# Substitutions in a nanobody against a Wolbachia RelE/ParE family toxin

Target, a type II toxin-antitoxin system RelE/ParE family toxin from unclassified Wolbachia: MRSRITKAINERLTTDPIKFGKPLRGRLKGYRRIRVSDYRIIYTVNIAKHKVFVATAGHRDTIYEKAT

Starting nanobody binder, numbered sequentially along the chain: DVQLVESGGGLVQPGGSLRLSCAASGRTISTLPMGWFRQAPGKAREFVVAISRGGDPYDAVSLEGRFTISRDNAKNTVYLQINSLRPEDTAVYYCASVEVEFDFIIGDLRLYDYWGQGTLVTVSS

All structures and binding effects here are computed estimates that only experiments could confirm.

## Trial 1: V100→A

The V100→A variant is predicted to bind worse than the starting design. V100, in the binder's CDR3 loop, rests against the target's helical residue T6. Alanine has two fewer methyl groups and probably gives up that packing, although the variant yields no reliable model to check. The starting design remains the current lead.

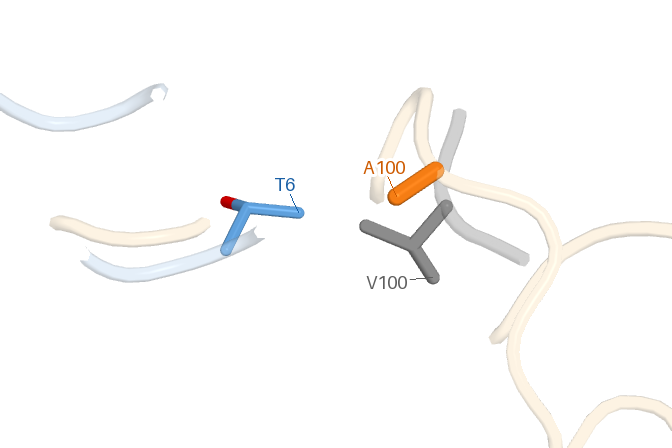
V100→A beside target T6, with the old side chain in gray, the new one in orange and target residues in blue. Each close-up shows one of several predicted models, with close polar atoms joined by dashes; only those that persist from model to model count as bonds in the text.

## Trial 2: F104→D

When F104→D is introduced into the current lead, predicted binding is greatly weakened. This CDR3 phenylalanine sits in a largely hydrophobic patch formed by the target's helical I9, L13 and T14 and strand residues V52 and V54. No dependable pose emerges for aspartate, whose charge would probably be costly to bury there.

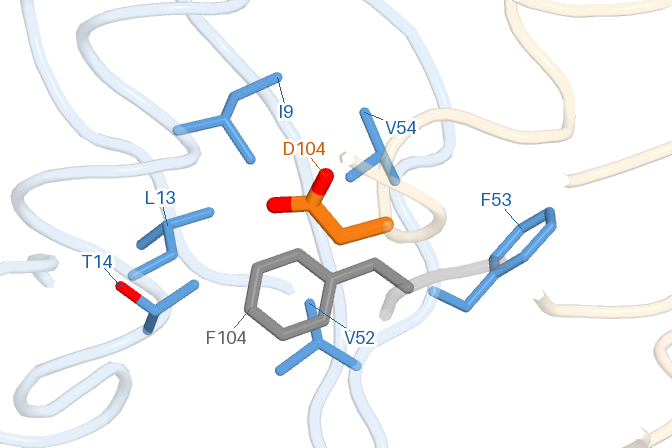
F104→D laid onto the earlier design's pose, with target I9, L13, T14, V52, F53 and V54.

## Trial 3: F104→V

F104→V is a probable impairment to predicted binding. Valine is hydrophobic, but it may be too short to span the target patch from L13 to V52 as phenylalanine does. Its placement is uncertain, and F104 stays.

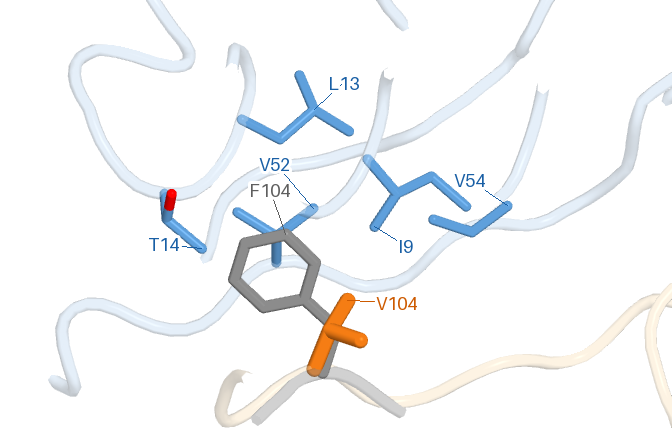
F104→V with target I9, L13, T14, V52 and V54.

## Trial 4: D103→N

With D103→N in the binder, predicted binding worsens. D103, in CDR3, only grazes the target's K51. Neutralizing it may remove a longer-range attraction to that lysine, but so faint a contact explains little, and the variant cannot be placed with confidence.

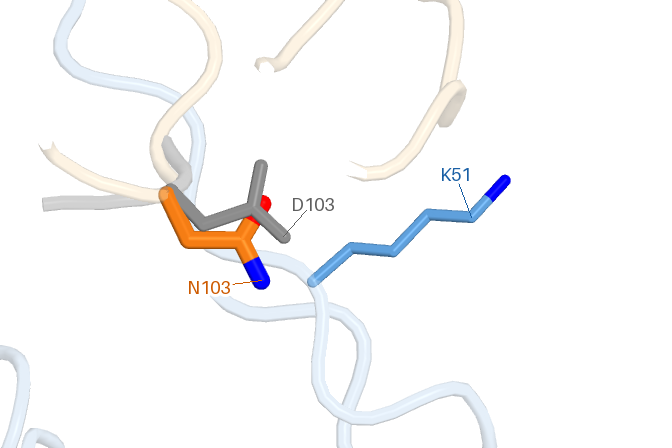
D103→N near target K51.

## Trial 5: G107→Y

The G107→Y mutant is expected to bind far less avidly than the current lead. G107 of CDR3 forms a backbone hydrogen bond with the target's strand residue V54. Such pairing brings the chains close together, so a tyrosine ring may simply not fit. No trustworthy pose is available to test this.

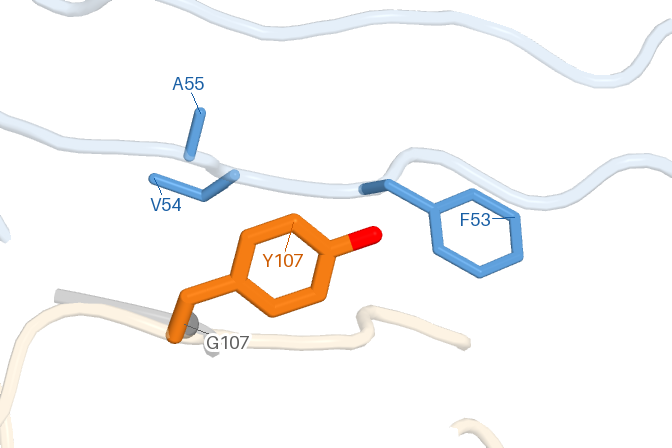
G107→Y with target F53, V54 and A55.

## Trial 6: F104→W

The F104→W variant is predicted to bind worse. Tryptophan keeps the aromatic character of F104, but its double ring may crowd the space between the target's I9, L13 and V52. Its pose is unresolved, and the starting design still leads.

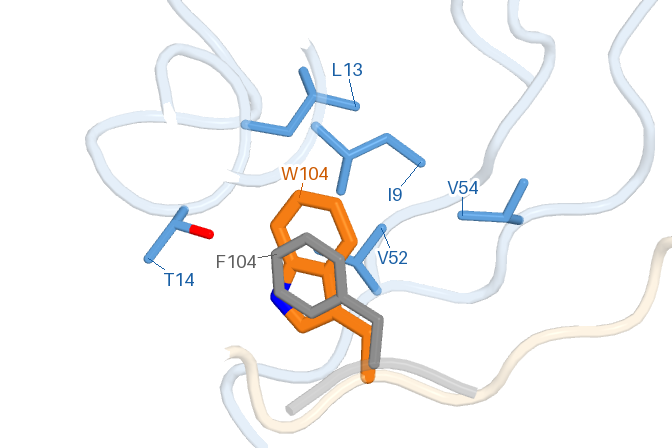
F104→W with target I9, L13, T14, V52 and V54.

## Trial 7: I106→L/R110→T

When I106→L/R110→T is introduced into CDR3, predicted binding improves. I106 only brushes the target's F53 and V54, whereas leucine packs against V54. Threonine keeps R110's backbone hydrogen bond to target R2 and gives up its bonds to T56 and the A57 backbone. It also removes a positive charge close to target K66.

Elsewhere, the binder's D108 and L111 gain packing on target A57 and V54, respectively, while E101 and D108 lose hydrogen bonds to target N10 and T56. Better packing and reduced repulsion are both plausible causes, and neither substitution can be credited alone. The pair is carried forward as the current lead.

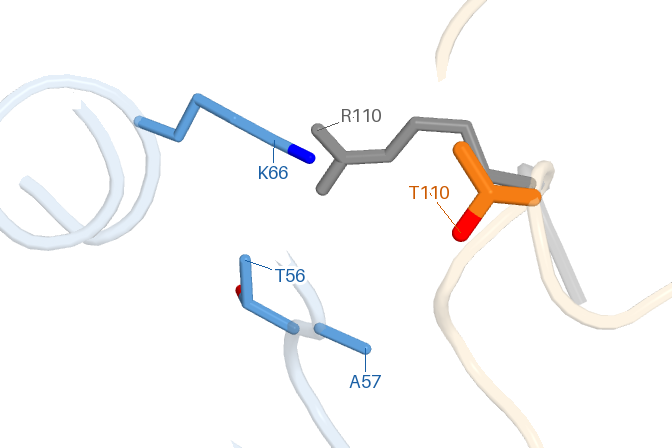
R110→T with target T56, A57 and K66.

## Trial 8: E101→Q/F104→N

E101→Q/F104→N is a probable severe impairment to predicted binding, with no reliable pose. The binder's E101 now makes only glancing contact with target N10, while F104 packs against I9, L13, T14 and V52. A polar amide in that hydrophobic patch is the likelier cause, although the two effects cannot be separated.

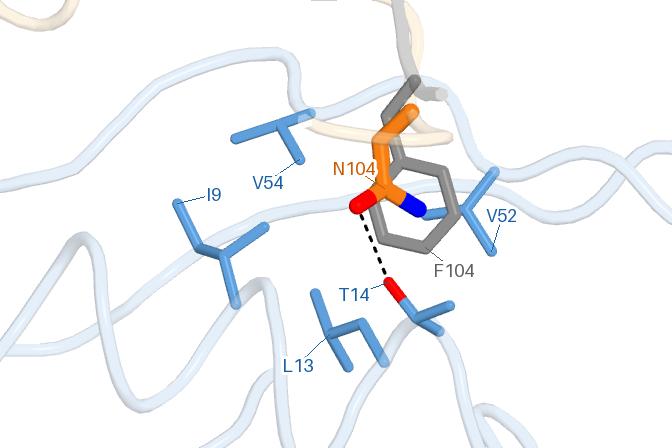
F104→N with target I9, L13, T14, V52 and V54.

## Trial 9: D108→Y

With D108→Y in CDR3, predicted binding worsens sharply. D108 packs against the target's T56 and A57, hydrogen-bonds to the A57 backbone and forms a salt bridge with K66. Bulky, neutral tyrosine cannot make that salt bridge and probably disturbs the other contacts, though its position is uncertain.

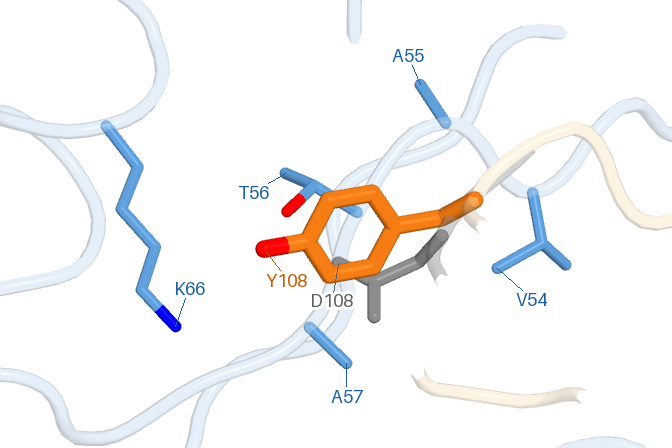
D108→Y with target V54, A55, T56, A57 and K66.

## Trial 10: F102→Q

The F102→Q mutant is expected to bind less avidly than the current lead. The CDR3 ring lies along the target's helix at T6, I9 and N10. Glutamine keeps N10 and reaches T14, with a hydrogen bond, but leaves T6 and I9. The binder also gains a bond from D108 to target T56 and packing of L111 on I9. These additions apparently do not repay the lost nonpolar coverage, so F102 stays.

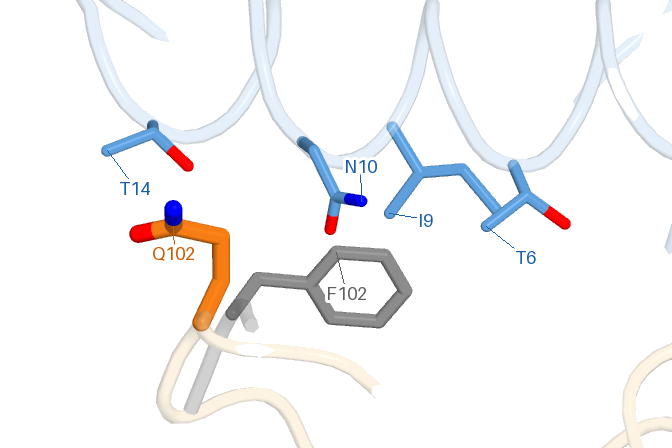
F102→Q with target T6, I9, N10 and T14.

## Trial 11: T110→V

The T110→V variant is predicted to bind far worse and has no dependable pose. The binder's T110 hydrogen-bonds to target R2 through its backbone, which valine could also do, so the contacts do not explain the loss. Replacing a hydroxyl with a methyl group may unsettle the loop or its hydration.

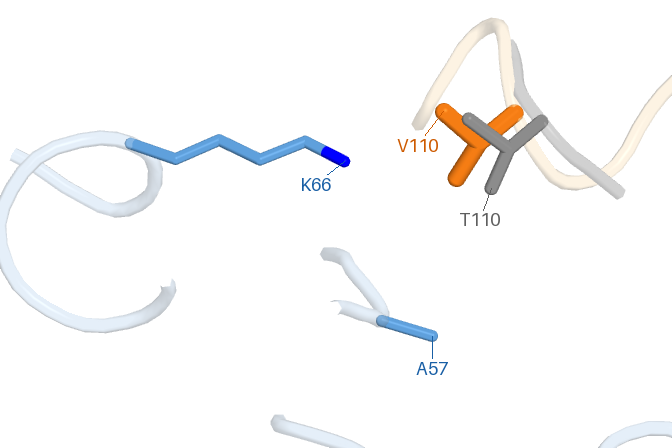
T110→V with target A57 and K66.

## Trial 12: D56→K

When D56→K is introduced into the current lead, predicted binding improves. D56, in CDR2, packs against target K51 and forms a salt bridge with it. Lysine surrenders that bridge but keeps the packing, adds packing on target H50 and hydrogen-bonds to the H50 backbone.

The binder's P57 gains a backbone hydrogen bond to K51, I105 packs on K51, and D108 regains its bond to T56, while the D108 packing on A57 and L111 packing on V54 disappear. A closer fit along the target strand seems to outweigh the lost charge pair. This variant becomes the current lead.

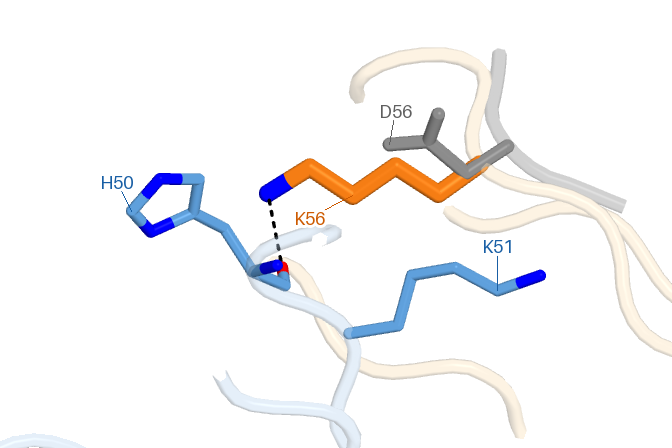
D56→K with target H50 and K51.

## Trial 13: D108→N/L111→E

D108→N/L111→E is a probable major impairment to predicted binding. Asparagine lacks the charge that pairs the binder's D108 with target K66. L111, also in CDR3, lightly touches target R2, I5, I9 and V54, a mostly nonpolar setting for glutamate. Either change could be responsible, and the variant has no credible pose.

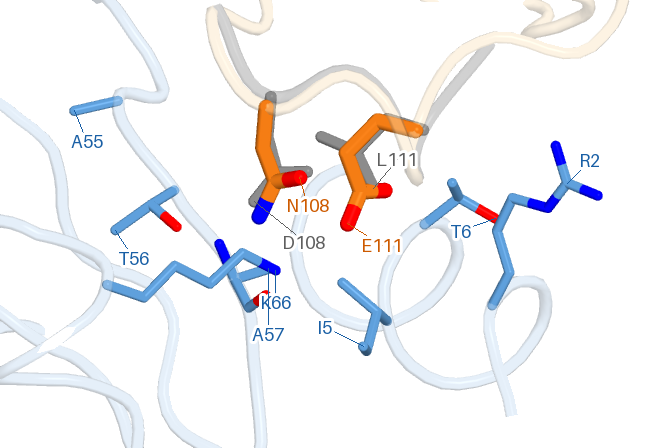
D108→N/L111→E laid onto the earlier design's pose, with target R2, I5, T6, A55, T56, A57 and K66.

## Trial 14: F104→I

With F104→I in the binder, predicted binding improves greatly. Isoleucine packs against the same target residues as phenylalanine: I9, L13, T14 and V52. The contacts therefore do not explain the gain. One inference is that its branched shape fits better, reaching farther than valine without the bulk of a ring, though valine and tryptophan were tried in the starting design. I104 joins the current lead.

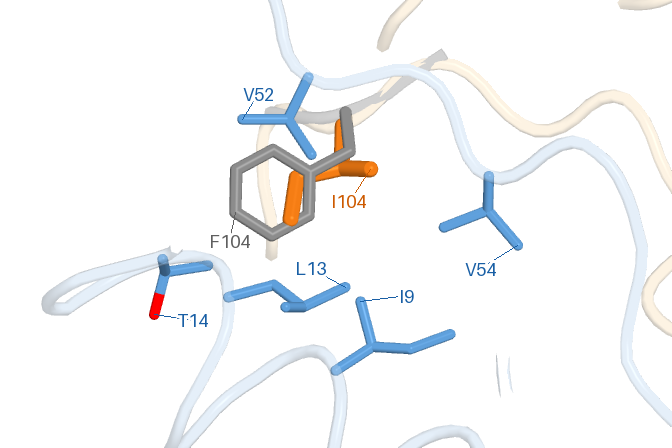
F104→I with target I9, L13, T14, V52 and V54.

## Trial 15: D113→S

The D113→S mutant is expected to bind about as avidly as the current lead. At the end of CDR3, a salt bridge to target R2 becomes a hydrogen bond, while the binder's D108 and L111 gain packing on target A57 and I5. These changes may offset one another. With no clear advantage, D113 is retained.

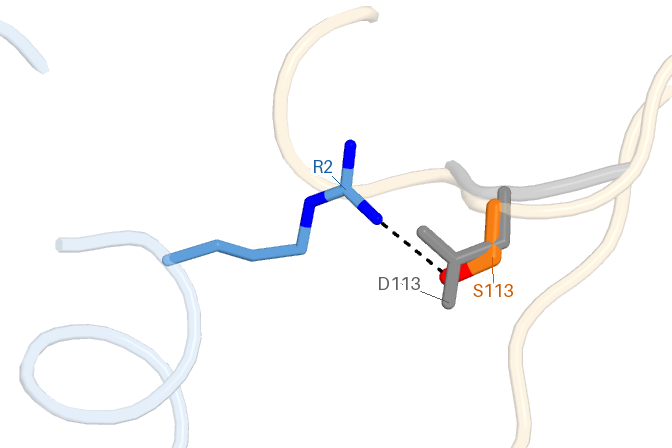
D113→S with target R2.

## Trial 16: L106→I/D108→G

The L106→I/D108→G variant is predicted to bind far worse. The restored isoleucine still packs on target V54. Glycine forms backbone hydrogen bonds with target V54 and A55 but loses D108's contacts with T56, A57 and K66, and the binder's K56 stops packing on target K51. Losing the carboxylate is the likelier cause, in line with the other substitutions at 108, though this pair does not isolate it.

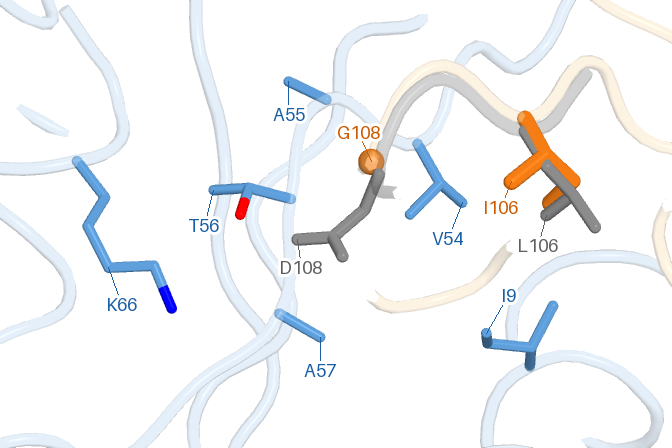
L106→I/D108→G with target I9, V54, A55, T56, A57 and K66.

## Trial 17: G107→D

When G107→D is introduced into the current lead, predicted binding is greatly weakened, and no reliable pose emerges. Aspartate is much smaller than tyrosine yet also fares badly. This suggests that the binder's backbone pairing with target V54 leaves little room for a side chain, or needs a conformation that glycine adopts most easily.

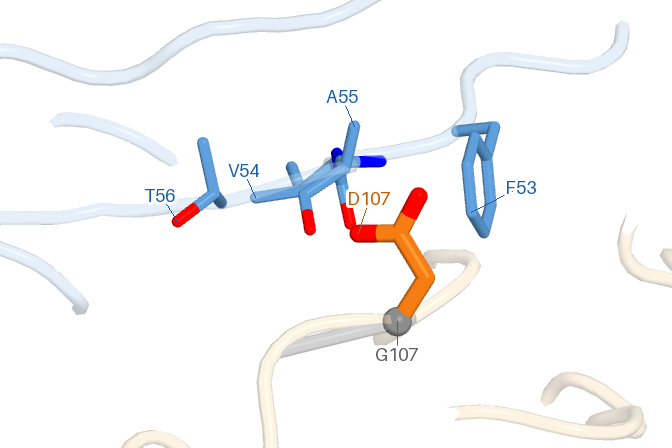
G107→D laid onto the earlier design's pose, with target F53, V54, A55 and T56.

## The final design

The best design comes from trial 14 and carries D56→K/F104→I/I106→L/R110→T. It is predicted to bind far better than the starting nanobody, with a confidently modelled interface.

Final sequence: DVQLVESGGGLVQPGGSLRLSCAASGRTISTLPMGWFRQAPGKAREFVVAISRGGKPYDAVSLEGRFTISRDNAKNTVYLQINSLRPEDTAVYYCASVEVEFDIILGDLTLYDYWGQGTLVTVSS

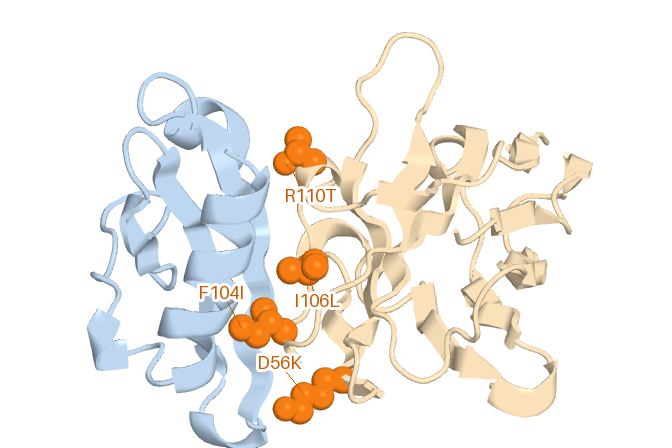
The final complex, with the target in pale blue, the binder in pale orange and side chains that differ from the start as orange spheres.

## What this target wants from a binder

The predictions favor a CDR3 that pairs with the target's strand and covers the neighboring helix with nonpolar side chains. The binder's I105 and G107 supply backbone bonds to target V52 and V54, and glycine is preferred over both alternatives tried at 107. Position 104 favors isoleucine against target I9, L13, T14 and V52, with smaller, bulkier or polar residues faring worse. Phenylalanine at 102 covers target T6, I9 and N10, L106 rests on V54, and the binder's F47 and Y58 pack against F53.

Around this core, the predictions favor aspartate at 108, facing target T56, A57 and K66, and lysine at 56, reaching the H50 backbone. Threonine suits position 110, although its advantage over arginine appears only together with L106. The binder's V100 and D103 are worth keeping, while 113 accepts aspartate or serine opposite target R2. The changes to avoid are polar groups in the hydrophobic patch, added bulk at 107, loss of the carboxylate at 108 and valine at 110.